The target is the molybdopterin synthase sulfur carrier subunit from a Planctomycetaceae bacterium.

Target sequence: MVTIRLPESLAKYCGGRRDQQVGVGTVAAAIDELVDSFPDIGSRVLDESGRLRVHLMVLCNDQAVRPGDFETQELVDGDELSLLFLAGGG

Starting nanobody binder, numbered sequentially along its chain: EVQLQASGGGLVQAGGSLRLSCAASRSFSYGAVTGWYRQAPGKQRELVASITSDGSTNYPDSVKGRFAISRDNAENTVYLQMNSLKPEDTAVYYCNTRYGLSRSFWGQGTQVTVSS

Computed backbone of the complex, before any changes:
Amino acid sequence: MVTIRLPESLAKYCGGRRDQQVGVGTVAAAIDELVDSFPDIGSRVLDESGRLRVHLMVLCNDQAVRPGDFETQELVDGDELSLLFLAGGG
Amino acid sequence: EVQLQASGGGLVQAGGSLRLSCAASRSFSYGAVTGWYRQAPGKQRELVASITSDGSTNYPDSVKGRFAISRDNAENTVYLQMNSLKPEDTAVYYCNTRYGLSRSFWGQGTQVTVSS
């Protein structure tokens, strides 16, 4: 299992919990499984073309994953995938 | 898993019209992108229309102005209206919906044959 850790402001879309469990696979597959399980988070993490929103970044075990690697980077049991908001000027 | 059911193909004379349907087994989620593709014998599969979750559409020049894609979210169905059909439009037509970053599902092909 892989743990997805959400920004606190998004926990309300996943039953109030910041940590969600998903199966092993690629980074993209993990995020897709999250959205599949909690459809209301979809518009908060994906844009209208299905890409990760530009104000989010993904860390695997505290290391950034580039969007170009989402479909190829494999996760293993015990990995932690963090979604973070990038700091904005506003 | 999502099932996509493509239908509406057939035999039509040049200049005629057909409407293809792609019915999904569940609602389209935010971020879903549906495309219609075609493949003629001996050719690579090519995109002929796409629609994003906000309704933006895209068409290659070969069909622009003749084909129109639309979506009915209440019926979970995407349509391809094909007008002014030409013999070169003869192909098996496939629909694809990508849900999110990597999950992509294909429908069965539906044959479109345009006679001269």

All structures and binding effects described here come from computation, not measurement.

What does Y30H/A32K do in the binder's CDR1? Y30 rests against target G42, S43 and L46 through E48 and hydrogen-bonds to target R53, while A32 only grazes target E48.

Prediction: The modelled interface deteriorates, and no reliable pose emerges. Histidine may cover too little of this patch, or lysine may crowd the loop, but their effects cannot be separated. The starting design remains the template, the best so far on which each trial builds.

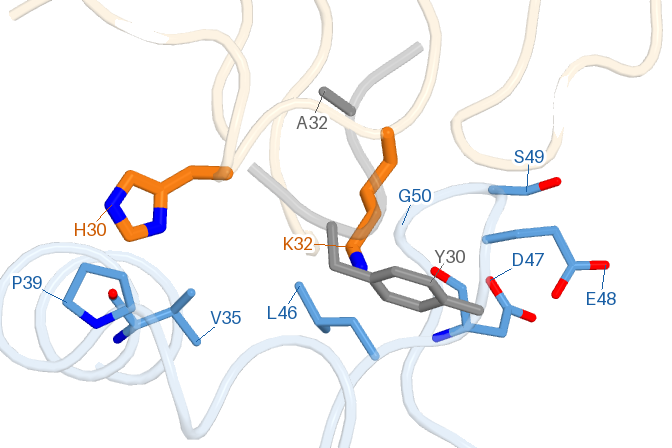
Y30H/A32K laid onto the earlier pose near target L46 through G50, with old side chains gray, new ones orange and target residues blue. The close-ups each come from a single predicted structure, whose polar contacts are dashed; the description keeps to bonds found in a majority of the models.

What follows from N58D/S104E? Neither N58 in CDR2 nor S104 in CDR3 keeps steady contact with the target.

Prediction: Predicted binding is essentially unchanged, and the template stays. Neither new acid makes a steady contact, probably explaining the indifference, although some CDR1 contacts rearrange.

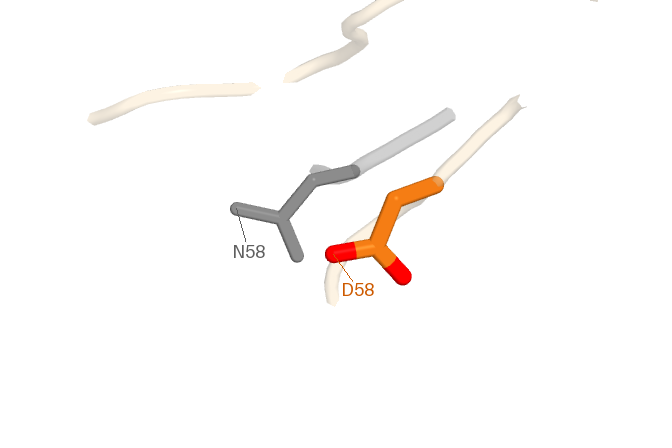
N58D, with no target residue near enough to draw.

How does L101G fare? This CDR3 leucine nestles against target A28, I31, L46 and R51, and its backbone hydrogen-bonds to target D32.

Prediction: Predicted binding is much weaker, with no dependable pose. Removing the side chain probably leaves a largely hydrophobic pocket empty.

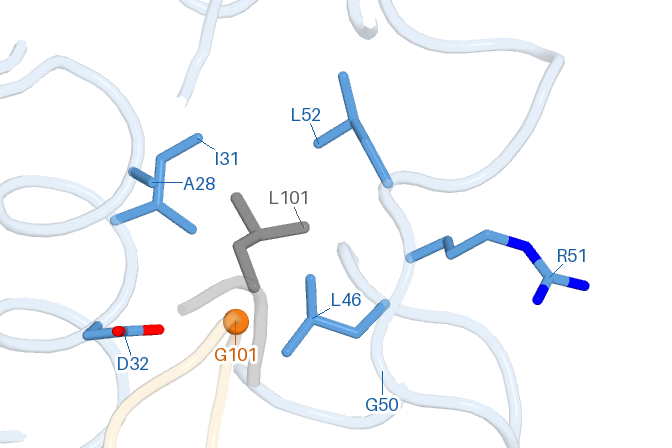
L101G beside target A28, I31, D32 and L46.

What about L101F, which puts an aromatic ring where leucine meets target A28, I31, L46 and R51?

Prediction: It underperforms in silico and cannot be placed with confidence. Added hydrophobic bulk alone apparently does not suit the pocket, so leucine stays.

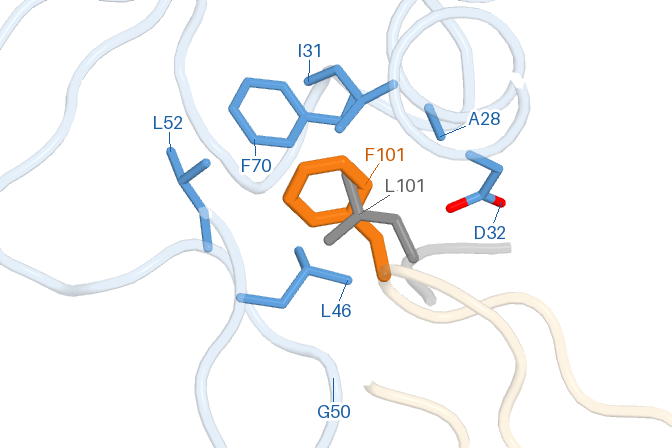
L101F near target A28, I31, L46 and F70.

What happens with Y30W? The binder's tyrosine lies across target G42, S43 and L46 through E48, with a hydrogen bond to target R53.

Prediction: The modelled interface improves. Tryptophan covers the same residues and exchanges the R53 bond for hydrogen bonds to the backbone of target L46 and D47. Its broad ring and hydrogen-bonding ability likely suit this stretch of exposed backbone. Y30W enters the template.

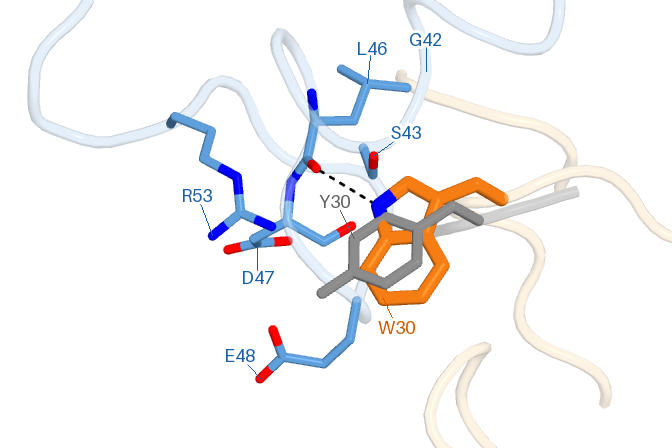
Y30W among target G42, S43, L46, D47, E48 and R53.

What is the effect of T52R in CDR2, where the threonine leans on target E48?

Prediction: The variant performs on a par with the template in silico and is not adopted. Arginine touches target E48 and S49 but forms no salt bridge, which may be why the opposite charge brings no gain.

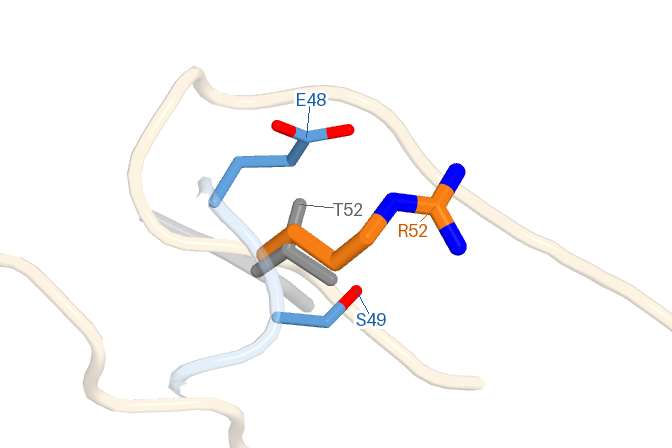
T52R next to target E48 and S49.

Where does L101Y lead? The template's leucine contacts target A28, I31, L46 and R51, with a backbone bond to target D32.

Prediction: Predicted binding is stronger, and the substitution is kept. Tyrosine gives up target L46 but extends to F70 and E71 and hydrogen-bonds to the backbone of L52. The backbones of binder G100 and Y101 also bond to target R51. Since phenylalanine underperforms here, the hydroxyl probably anchors the ring.

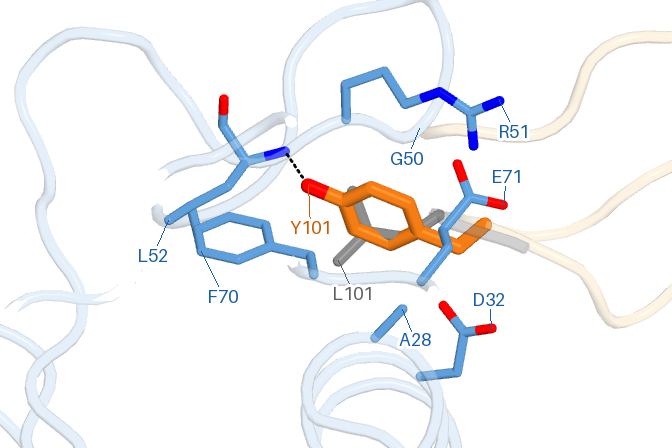
L101Y with target A28, D32, R51, L52, F70 and E71.

What does G31H change? This CDR1 glycine skims the target loop from D47 to G50.

Prediction: The modelled interface deteriorates sharply, leaving no credible pose. There may be no room for a side chain so near the loop, and glycine stays.

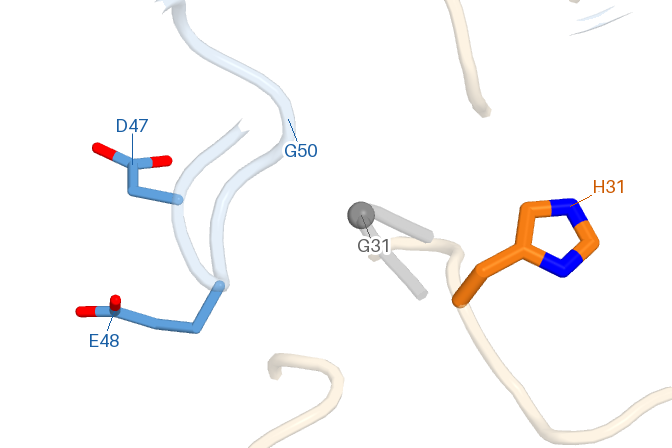
G31H laid onto the earlier pose by target D47, E48 and G50.

How does Y101P compare with the template? Y101 packs among target A28, I31, D32, R51, F70 and E71 and hydrogen-bonds to target D32, R51 and L52.

Prediction: It underperforms badly in silico, and its pose is uncertain. Proline lacks both tyrosine's reach and a backbone NH, so it likely sacrifices packing and hydrogen bonding together.

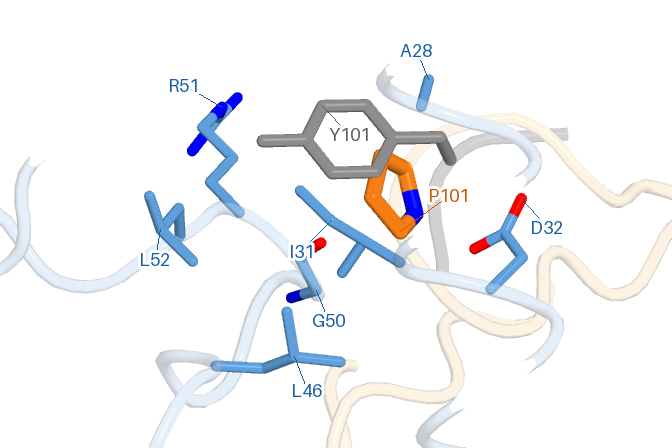
Y101P near target A28, I31, D32 and L52.

What comes of R98M/Y101K in CDR3? R98 hydrogen-bonds to the backbone of target S49 but sits near the like-charged target R51. Y101 fills the pocket by target A28, I31 and F70.

Prediction: Predicted binding is far weaker, with no trustworthy pose. Methionine cannot supply arginine's hydrogen bond, and lysine brings charge to a mostly nonpolar site. Either or both could be responsible, and neither is kept.

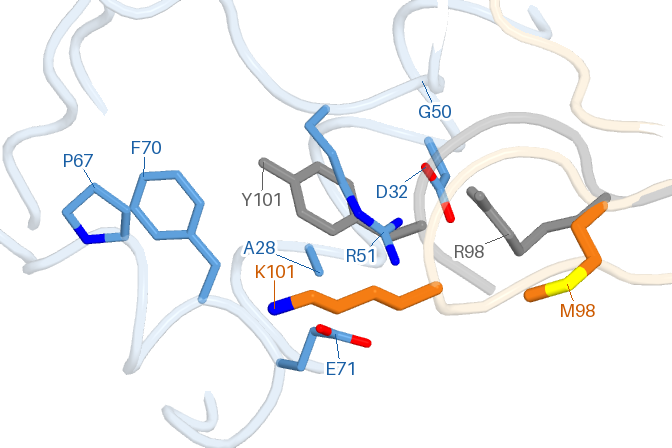
R98M/Y101K laid onto the earlier pose near target A28, D32, R51, F70 and E71.

And G31R/S102G? Binder G31 brushes target D47 through G50, while the backbone of S102 in CDR3 hydrogen-bonds to target D32.

Prediction: The modelled interface deteriorates severely and has no settled pose. Arginine may crowd the target loop and glycine may loosen CDR3, though this trial cannot tell them apart.

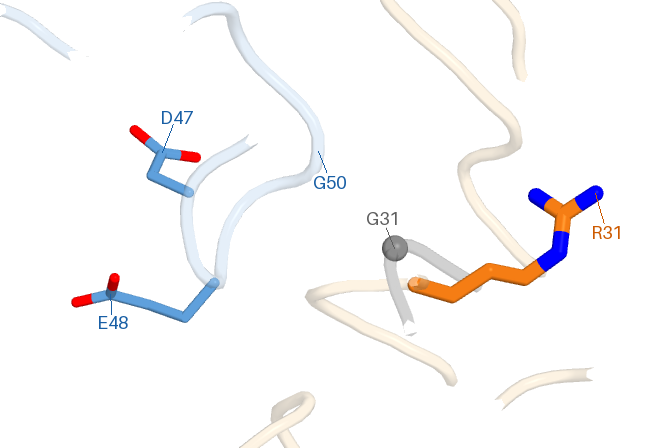
G31R, from the G31R/S102G pair, beside target D47, E48 and G50.

What results from Y101F? It removes only the hydroxyl from the tyrosine that hydrogen-bonds to the backbone of target L52.

Prediction: The variant underperforms in silico by a wide margin. The ring still meets target A28, I31, D32 and F70 and touches L46, but contact with R51 and E71 disappears, as does the L52 bond. Binder G100 also loses its bond to target R51. The hydroxyl thus seems to hold the whole loop tip in position, and tyrosine stays.

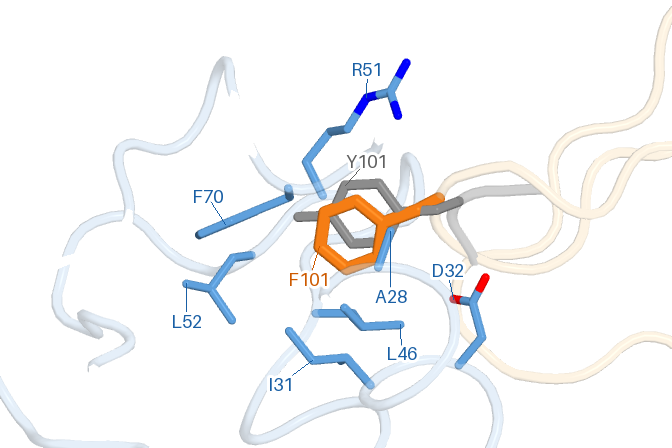
Y101F among target A28, I31, D32, L46, L52 and F70.

How does S102Q play out, given that the serine engages target D32 through its backbone?

Prediction: It outperforms the template in silico and is carried forward. Glutamine keeps that bond, packs against target A28 and hydrogen-bonds to target T26. The longer polar side chain probably reaches a rim that serine cannot.

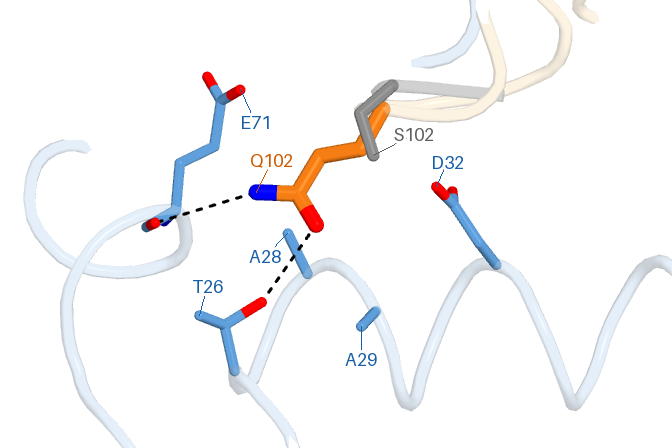
S102Q with target T26, A28 and D32.

What does G31R do by itself? In the current template, G31 shares a backbone-to-backbone hydrogen bond with target G50.

Prediction: Predicted binding is much weaker, and no convincing pose is found. Despite the nearby target acids D47 and E48, arginine is unfavorable even without S102G, suggesting that space or backbone shape matters more here than charge.

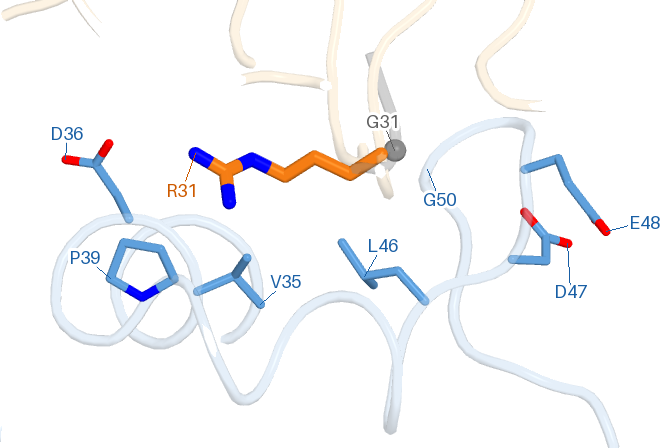
G31R near target L46, D47, E48 and G50.

What happens with A32S/T34N in CDR1? A32 makes only glancing contact with target E48, and T34 has no steady target partner.

Prediction: The modelled interface improves, and both substitutions join the template. S32 still only grazes target E48 and N34 gains no steady partner, so contacts do not explain the result. An effect on loop shape is possible, but neither substitution can be credited alone.

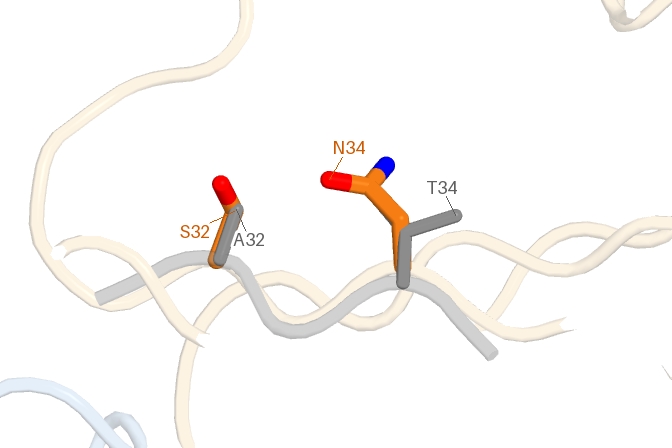
A32S/T34N, with no target residue within drawing range.

How does G100K fare? The backbone of this CDR3 glycine hydrogen-bonds to target R51.

Prediction: It underperforms heavily in silico, without a reliable pose. Lysine may crowd the turn, repel target R51 or disfavor a backbone shape that glycine allows.

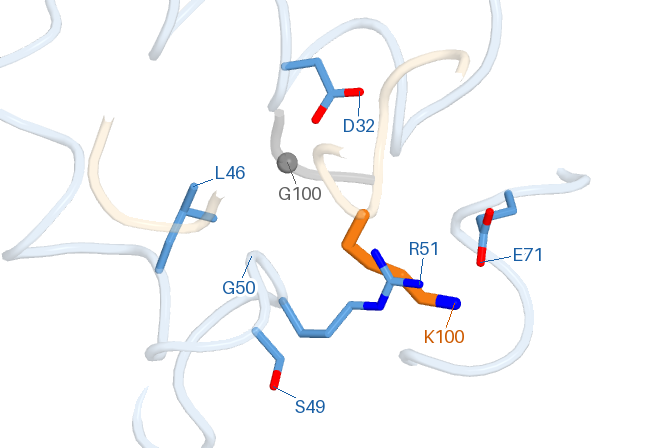
G100K laid onto the earlier pose near target D32, G50, R51 and E71.

What about G31T, a small polar side chain where glycine lightly touches target L46 through G50?

Prediction: Predicted binding is far weaker, and the pose is again uncertain. Threonine, histidine and arginine differ in size and chemistry yet share this outcome, so the position probably needs glycine's compactness or flexibility.

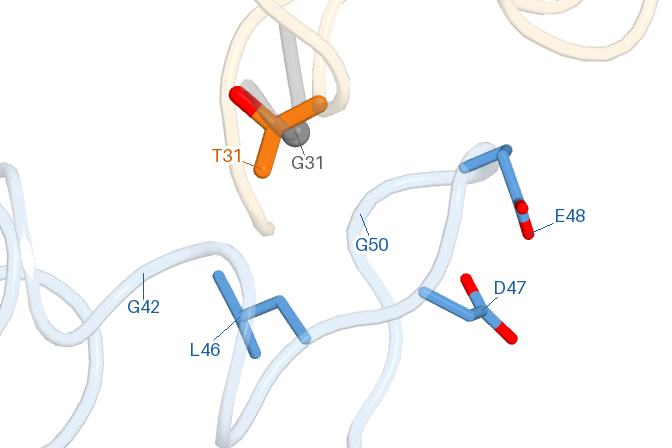
G31T beside target L46, D47, E48 and G50.

The best design overall carries Y30W/A32S/T34N/L101Y/S102Q. It far outperforms the starting nanobody in silico, and its interface is modelled with confidence.

Final sequence: EVQLQASGGGLVQAGGSLRLSCAASRSFSWGSVNGWYRQAPGKQRELVASITSDGSTNYPDSVKGRFAISRDNAENTVYLQMNSLKPEDTAVYYCNTRYGYQRSFWGQGTQVTVSS

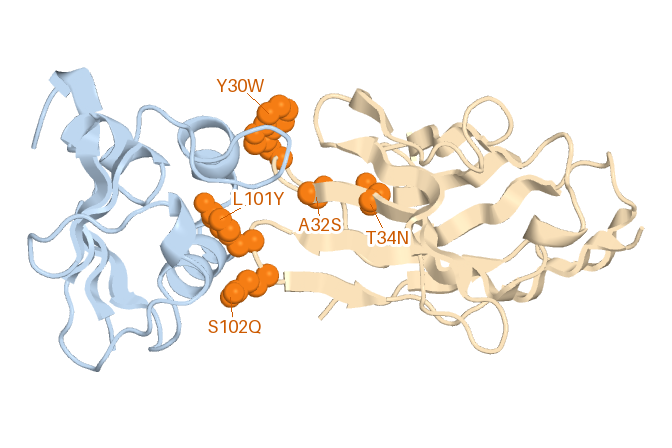
The final complex, with the target pale blue, the binder pale orange and side chains that differ from the start as orange spheres.

What does this target want from a binder?

The predictions favor two aromatic anchors that also form hydrogen bonds. Tryptophan at binder position 30 covers target G42, S43 and L46 through E48 and bonds to the backbone there. Tyrosine at 101 fills the site by target A28, I31 and F70 and bonds to the backbone of L52. Next to it, glutamine at 102 reaches target T26 and A28. S32 and N34 are favored as a pair, for reasons that remain unclear.

Supporting contacts run from binder S53 to target E48, from binder R98 to the backbone of target S49, and from binder R103 to target D36 as a salt bridge, though none is tested in isolation.

The predictions also favor keeping glycine at binder positions 31 and 100, close to the target loop, and avoiding glycine, proline or phenylalanine at 101. Added charge shows no predicted benefit in these trials, whether beside the target's acids or away from the interface.